# Edits to a Minibinder Facing the Gly22–Asn28 Strand of a DUF2442 Domain Protein

Target, a DUF2442 domain-containing protein from Eubacterium: MAKIRDVEAKYGYRLLIELDSGNVIYLNLADKVETVRFYDLKDVKLFDEVETDGYSIYWDYKRIVISLSEIFEITSIRHKEEMENKQNAI

Starting minibinder, 93 residues: MRLSVEEFIERLAELAGRMSAEEFRRVLERHAEEAREELGEIEVLQVSPDLFAVRIRPGGPFVLFQPNNPNVLFIMGKTLRTAEEILEYLRSL

Co-folded model of the target and the binder:
């Protein structure tokens, strides 16, 4: 069961996410900050203030949250289905 | 030196996000050869049709790249040597 040990903001809307396993995920959000859900993160001052609770990363008092499960989906680590409709179809 | 490695990884991740597996394989091989003088021997494995593993230093972690996906995963803390070992480890995550 993976947990987030640390998260660090990097240049160009990138994050360095260390897991308690010792694995590291280098996550690129440059395309995501162009979407409605994440566009406030284009403000680098806000982006740089990323935090974690071990199960998710978040900004702005948890108004903007990405779970570890979502991080694995974005990186395709646990890629099982390539369907957009995860709430109803599966 | 450290900046050179980070820059190499960032360039590959960005390129991977914009190209097919066949295109990326050729680009990766070319960039690894061009970086050889500065970074030394770079090990490249195609671990599956859409997944490439790159190791910059002997004994170091593999960095994973996926065509059409600019994200990167480091595999830390284990000496992995083959595509099969890497795929098995990823299934365990």
């Amino acid at each position: 069961m993976a947990k987030i040990r640390d998260v660090e903001a990097k240049y160009g809307y990138r994050l360095l996410i260390e897991l308690d396993s010792g694995n590291v995920i280098y996550l690129n959000l440059a395309d995501k900050v162009e979407t409605v859900r994440f566009y406030d993160l284009k403000d680098v001052k806000l982006f740089d203030e990323v935090e974690t609770d071990g199960y998710s990363i978040y900004w702005d008092y948890k108004r903007i949250v990405i779970s570890l499960s979502e991080i694995f989906e974005i990186t395709s680590i646990r890629h099982k289905e390539e369907m957009e409709n995860k709430q109803n179809a599966i | 030196m450290r900046l050179s490695v980070e820059e190499f990884i960032e360039r590959l991740a960005e390129l991977a996000g914009r190209m097919s597996a066949e295109e990326f394989r050729r680009v990766l091989e070319r960039h690894a050869e061009e970086a050889r003088e500065e970074l030394g021997e770079i090990e490249v494995l195609q671990v599956s049709p859409d997944l490439f593993a790159v190791r910059i230093r002997p004994g170091g972690p593999f960095v994973l790249f996926q065509p059409n996906n600019p994200n990167v995963l480091f595999i830390m803390g284990k000496t992995l040597r083959t595509a099969e070992e890497i795929l098995e480890y990823l299934r365990s995550l």

## The site and the starting interface

Every structure and every binding outcome described here was computed, and none was measured. Each candidate was made from the best design so far.

The binder faced a target strand, Gly22 to Asn28, together with the neighboring Ser21, the helical residues Phe72, Ile74 and Thr75, and the loop Ser76 to Arg78. The site is mixed: exposed strand backbone, the polar side chain of Asn23, and greasy patches at Ile25, Phe72 and Ile77.

In the starting model, strand 4 of the binder ran alongside the target strand. Binder Val72 and Phe74 formed backbone hydrogen bonds with target Tyr26 and Val24, while binder Leu73 lay against target Ile25 and Ile77. In the loop before that strand, binder Gln66 and Asn69 hydrogen-bonded to target Ser76, and the side chain of binder Asn71 bonded to the backbone of target Asn28 and Ile74. Beyond the strand, binder Met76 covered target Gly22 and Asn23. Binder Tyr89, in helix 3, hydrogen-bonded to target Asn23, and binder Leu93, at the C-terminus, met target Ile77 and Arg78. Binder Glu10, in helix 1, touched target Tyr26.

## Helix 3, the Asn69 loop, helix 1 and strand 4

One candidate carried Tyr89→Leu, in binder helix 3. Predicted binding was reduced. Tyr89 had both hydrogen-bonded to and rested against target Asn23; with Leu89 the model gave no reliable placement. A likely reason is that leucine has no hydroxyl to offer a polar partner.

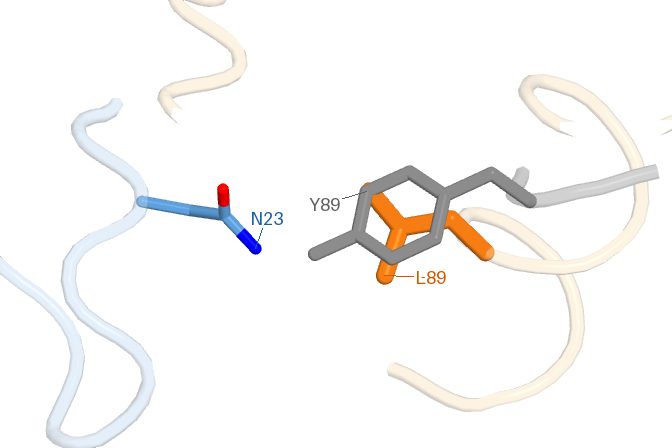
Close-up of Tyr89→Leu with target Asn23; the old side chain is gray, the new one orange and the target blue. In every panel, a dashed line is a polar contact in that particular model; the text counts only contacts that most of the models share.

The next candidate carried Asn69→Thr, in the loop before strand 4. It was a poorer predicted binder than the starting design, which remained the best. Asn69 had hydrogen-bonded to target Ser76, but the placement of Thr69 could not be trusted. Threonine is polar too, so the loss may reflect its shorter side chain, which lacks asparagine's amide.

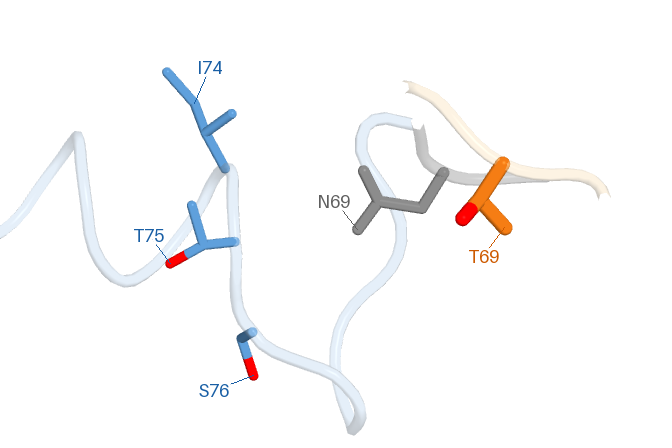
Close-up of Asn69→Thr with target Ile74, Thr75 and Ser76.

Glu14→Ala was made in binder helix 1. Predicted binding was essentially unchanged, and the edit was not carried forward. Binder Glu14 had only grazed target Arg14, and Ala14 made no lasting contact, although the binder settled somewhat differently. So weak a contact probably had little to lose.

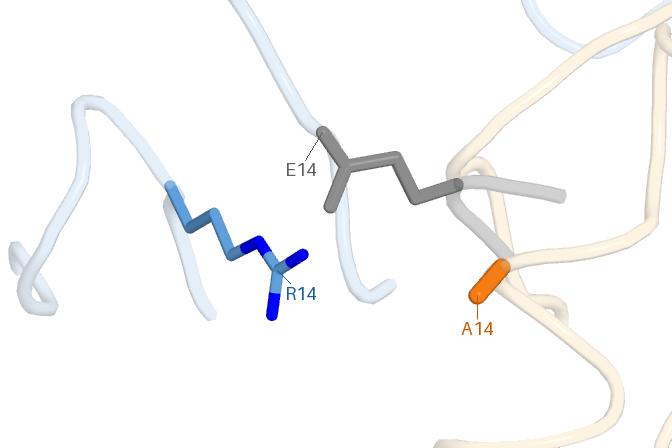
Close-up of Glu14→Ala with target Arg14.

Val72→Pro fell in binder strand 4. The modelled interface deteriorated, and the edit was dropped. Val72 had paired backbone to backbone with target Tyr26 and lain against it; Pro72 left no dependable pose. Proline lacks the backbone N–H that strand pairing commonly uses, which probably explains the loss.

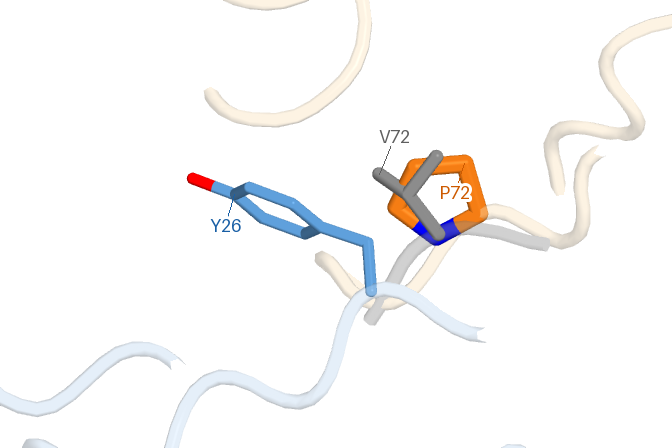
Close-up of Val72→Pro with target Tyr26.

## The loop after strand 4 and the C-terminus

Met76→Arg changed the binder loop just after strand 4. Predicted affinity increased greatly, and this became the best design so far. Arg76 kept the backbone hydrogen bond to target Asn23 and the contact with Gly22, but gave up Met76's packing against Asn23. Binder Leu73 also lost its contact with target Ile77. These contacts do not explain the gain; arginine's positive charge may have helped, though no salt bridge was seen.

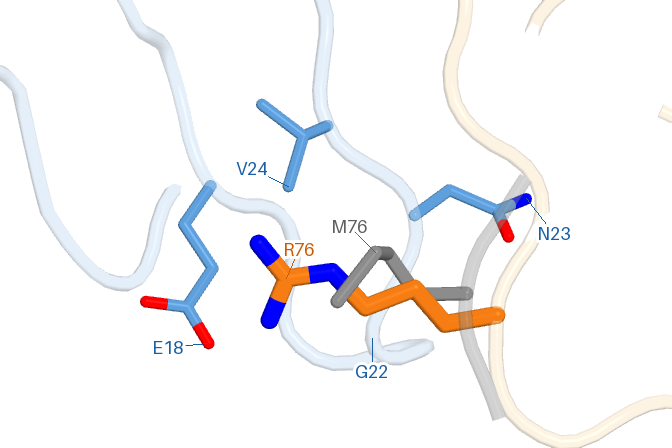
Close-up of Met76→Arg with target Glu18, Gly22, Asn23 and Val24.

With Arg76 in place, a candidate added Leu93→Phe at the binder's C-terminus. Predicted binding was about the same, so Leu93 stayed. Leu93 had rested on target Arg78, whereas Phe93 reached target Asn23 and Ile77. The pose shifted, and binder Leu73 regained Ile77. The larger aromatic ring plausibly found more surface, but that brought no predicted benefit in this background.

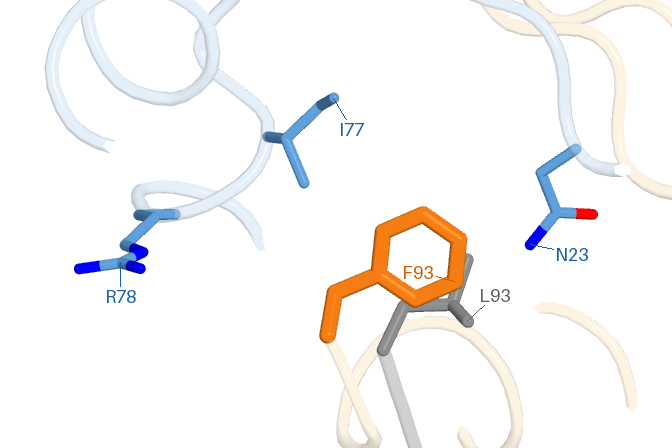
Close-up of Leu93→Phe with target Asn23, Ile77 and Arg78.

## The Asn69 loop and strand 1

Asn69→Lys returned to the loop before strand 4. Predicted affinity decreased greatly, and the edit was rejected. In the best design so far, the Asn69 side chain hydrogen-bonded to the backbone of target Thr75; Lys69 gave no trustworthy pose. Lysine is polar but long and charged, so it is probably a poor stand-in for a compact amide.

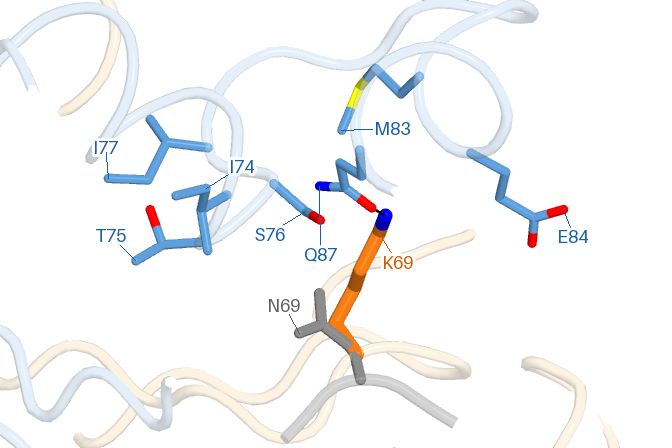
Close-up of Asn69→Lys with target Ile74, Thr75, Ser76, Ile77, Met83, Glu84 and Gln87.

Ser48→His lay in binder strand 1. Predicted binding was unchanged within the model's resolution, and Ser48 was kept. Ser48 had made a marginal contact with target Glu81, and His48 made an equally marginal one with target Lys86. The pose moved, and the binder's Gln66 side chain gained a hydrogen bond to the backbone of target Thr75. Position 48 itself seems too lightly engaged to matter much.

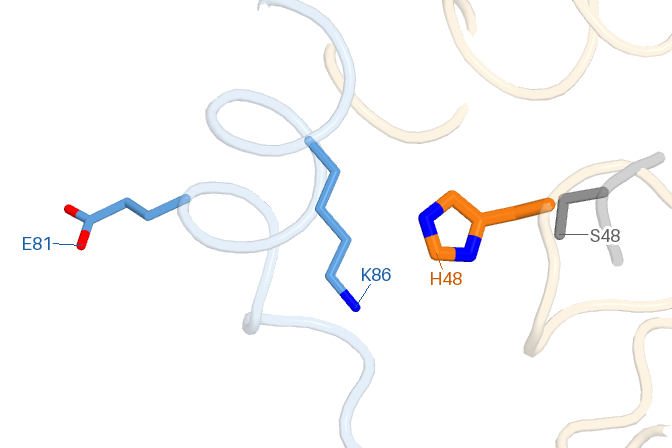
Close-up of Ser48→His with target Glu81 and Lys86.

Asn69→Val tested a nonpolar side chain in the loop before strand 4. It was a much poorer predicted binder and was set aside. Val69 lay against target Thr75 but replaced the hydrogen bond to that residue's backbone. The pose also shifted, and binder Arg76 lost its contact with target Gly22. Valine's side chain cannot hydrogen-bond, which likely accounts for part of the drop.

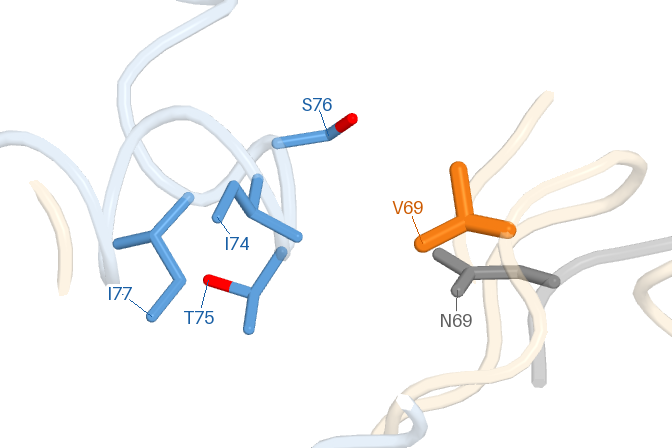
Close-up of Asn69→Val with target Ile74, Thr75, Ser76 and Ile77.

## Position 75 and helix 3

Ile75→Leu changed the binder residue beside Arg76. The modelled interface improved, and Leu75 was carried forward along with Arg76. Both the old and the new side chain only skimmed target Asn23. The changes came nearby: binder Gln66 gained a hydrogen bond to the backbone of target Thr75 and binder Leu73 regained Ile77, while Arg76 no longer touched Gly22. Leucine is the same size as isoleucine but branches differently, which may have let the neighbors resettle.

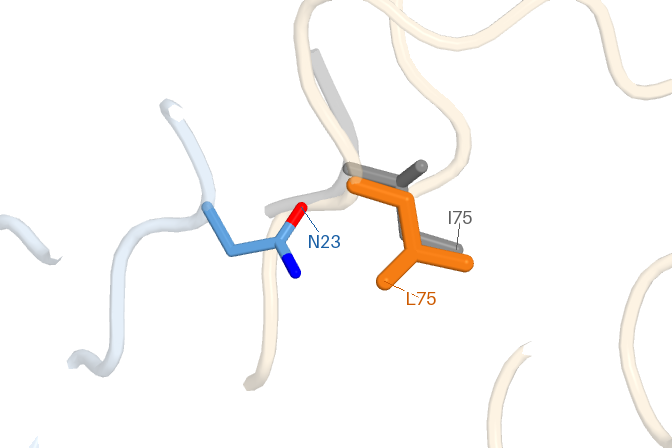
Close-up of Ile75→Leu with target Asn23.

Tyr89→Phe, in binder helix 3, kept the aromatic ring and removed the hydroxyl. Predicted binding was greatly reduced, and Tyr89 was retained. The hydrogen bond to target Asn23 disappeared, leaving only a faint contact, and binder Gln66 lost its bond to the backbone of Thr75. The missing hydroxyl is the natural suspect.

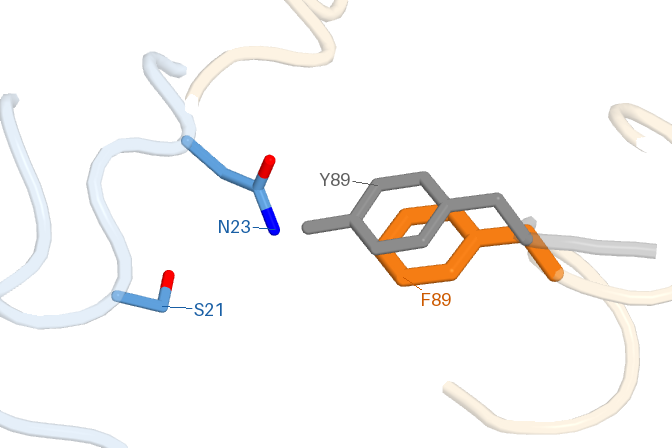
Close-up of Tyr89→Phe with target Ser21 and Asn23.

## Around strand 4

Pro70→Arg sat in the binder loop leading into strand 4. This was a poorer predicted binder, and the edit was not kept. Arg70 still rested against target Asn28 and added a salt bridge to target Asp31, while binder Glu10 formed another with target Arg14. The contacts therefore do not explain the decline; losing proline's stiffness in the loop may have cost more than the charges returned.

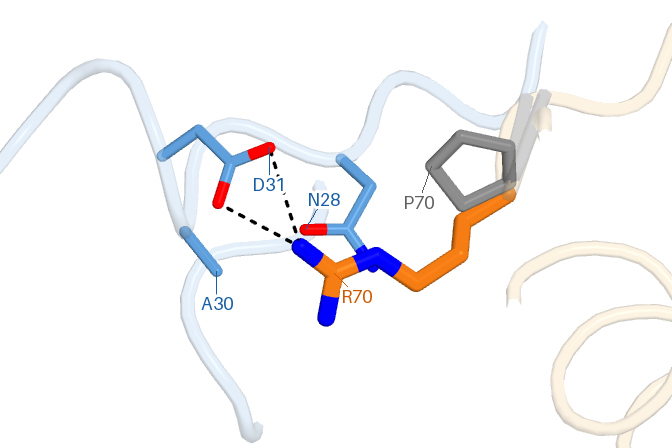
Close-up of Pro70→Arg with target Asn28, Ala30 and Asp31.

Leu73→Ser fell within binder strand 4. Predicted affinity decreased sharply, and Leu73 stayed. Leu73 had covered target Ile77, and with Ser73 no dependable pose remained. A small polar side chain is probably a poor match for a greasy isoleucine.

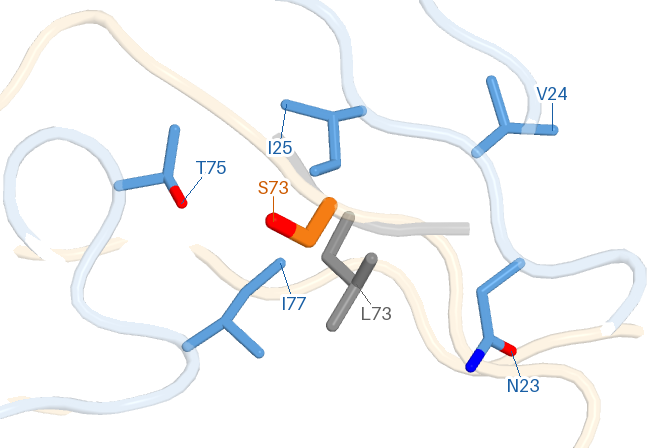
Close-up of Leu73→Ser with target Asn23, Val24, Ile25, Thr75 and Ile77.

## The C-terminus and helix 3

Leu93→Phe was tried again at the binder's C-terminus, now alongside Arg76 and Leu75. Predicted binding was improved, and Phe93 joined the best design so far. Leu93 had made only slight contact with target Asn23 and Arg78. Phe93 lay firmly against target Asn23, Phe72 and Ile77, and the backbone of binder Gly77 gained a hydrogen bond to Asn23. The broader aromatic side chain likely suits this partly greasy surface, although the same edit had made no difference before Leu75 was present.

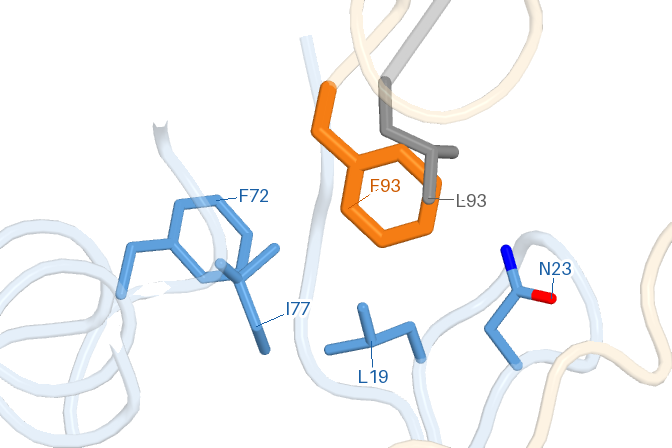
Close-up of Leu93→Phe with target Leu19, Asn23, Phe72 and Ile77.

Tyr89→Phe was also repeated in this newer background. The result was again a far poorer predicted binder, and Tyr89 remained. Phe89 still lay against target Asn23 but lost the hydrogen bond. Binder Gln66 and Gly77 lost theirs as well, and Phe93 came away from Ile77. Since the ring contact survived, the hydroxyl again seems to be what was missed.

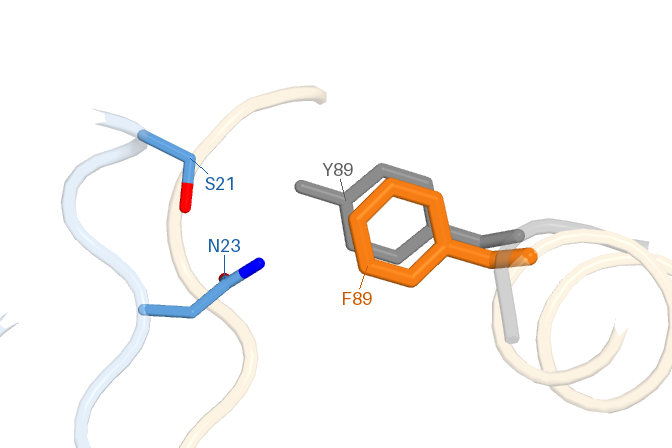
Close-up of Tyr89→Phe, in the newer background, with target Ser21 and Asn23.

## The 76–77 loop and position 90

Gly77→Pro altered the binder loop next to Arg76. Predicted affinity was unchanged, and Gly77 was kept. The backbone hydrogen bond to target Asn23 gave way to a glancing contact, while Arg76 moved from target Val24 to Gly22. Proline has no backbone N–H, which may explain the lost bond, but the loss carried no visible predicted penalty.

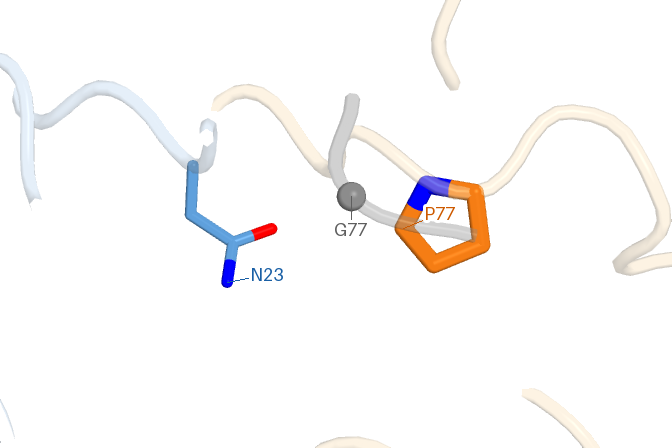
Close-up of Gly77→Pro with target Asn23, the old binder laid onto the new pose.

Arg76→Met put the starting residue back into the same loop. Predicted binding was greatly reduced, and Arg76 stayed. Met76 kept the backbone hydrogen bond to target Asn23 and even covered Gly22 and Asn23. Elsewhere, binder Gln66 lost its hydrogen bond, Leu73 lost Ile77 and Phe93 lost Asn23. The loss of positive charge may matter, since local contact was not lacking.

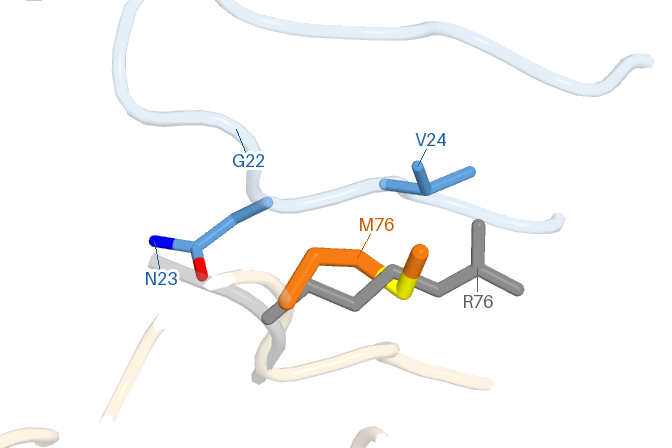
Close-up of Arg76→Met with target Gly22, Asn23 and Val24.

Arg76→Asp reversed the charge at that position. The modelled interface deteriorated, and Arg76 was retained. Asp76 preserved the backbone hydrogen bond to Asn23 but lost the contact with Val24. The pose shifted, the hydrogen bonds from binder Gln66 and Gly77 vanished, and Phe93 left Ile77. A negative charge appears unwelcome, yet methionine fell further, so charge alone is not a full account.

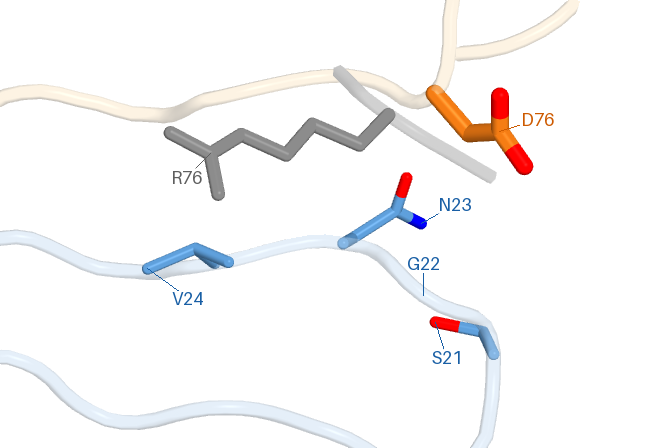
Close-up of Arg76→Asp with target Ser21, Gly22, Asn23 and Val24.

Leu90→Val trimmed a side chain in binder helix 3. It was a poorer predicted binder and was not adopted. Leu90 had no steady target contact, whereas Val90 reached target Ile77, and binder Asp50 gained a salt bridge to target Lys80. Against that, Gln66 lost its hydrogen bond and Phe93 its contact with Asn23. The smaller side chain may have disturbed its better-placed neighbors.

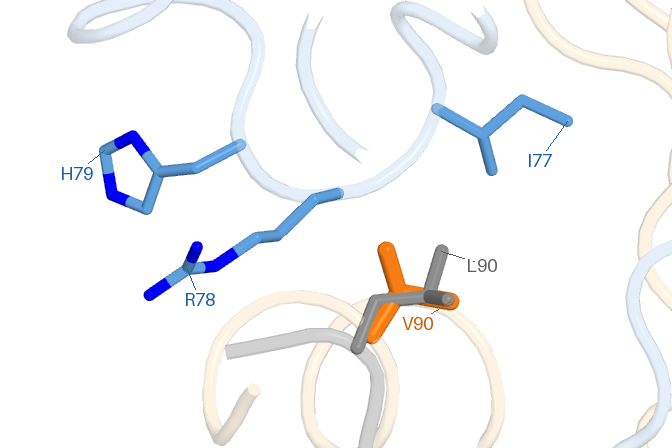
Close-up of Leu90→Val with target Ile77, Arg78 and His79.

## The best design and what this target wants

The overall best design combined Met76→Arg, Ile75→Leu and Leu93→Phe: MRLSVEEFIERLAELAGRMSAEEFRRVLERHAEEAREELGEIEVLQVSPDLFAVRIRPGGPFVLFQPNNPNVLFLRGKTLRTAEEILEYLRSF

It was a far better predicted binder than the starting design, with a confidently modelled interface.

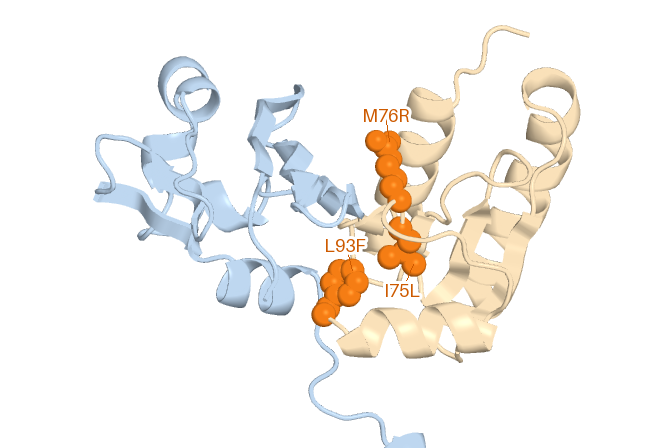
The whole final complex, with the target pale blue, the binder pale orange and the side chains that differ from the start shown as orange spheres.

The predictions favor a binder strand paired with the target's Gly22–Asn28 strand. Position 72 should keep a residue that can pair through its backbone; proline was poorly predicted there. Position 73 calls for a sizeable nonpolar side chain facing Ile77, not serine.

Two positions favor particular polar groups. Tyrosine at 89 can both hydrogen-bond to and rest against Asn23, and neither leucine nor phenylalanine replaced it. Asparagine at 69 can reach the backbone near Thr75 and Ser76, and threonine, lysine and valine all fared worse.

At 76, arginine was preferred over methionine and aspartate, for reasons the contacts only partly reveal. Phenylalanine at 93 is favored beside Leu75, but its benefit depended on the background. Leucine at 75 appears to help indirectly.

Added contacts were no guarantee: arginine at 70 and valine at 90 both gained some and were still predicted to bind less well. Positions 14, 48 and 77 tolerated the single change tried at each. Gln66, Asn71 and Phe74 also carry modelled contacts, but none was edited, so their importance remains untested.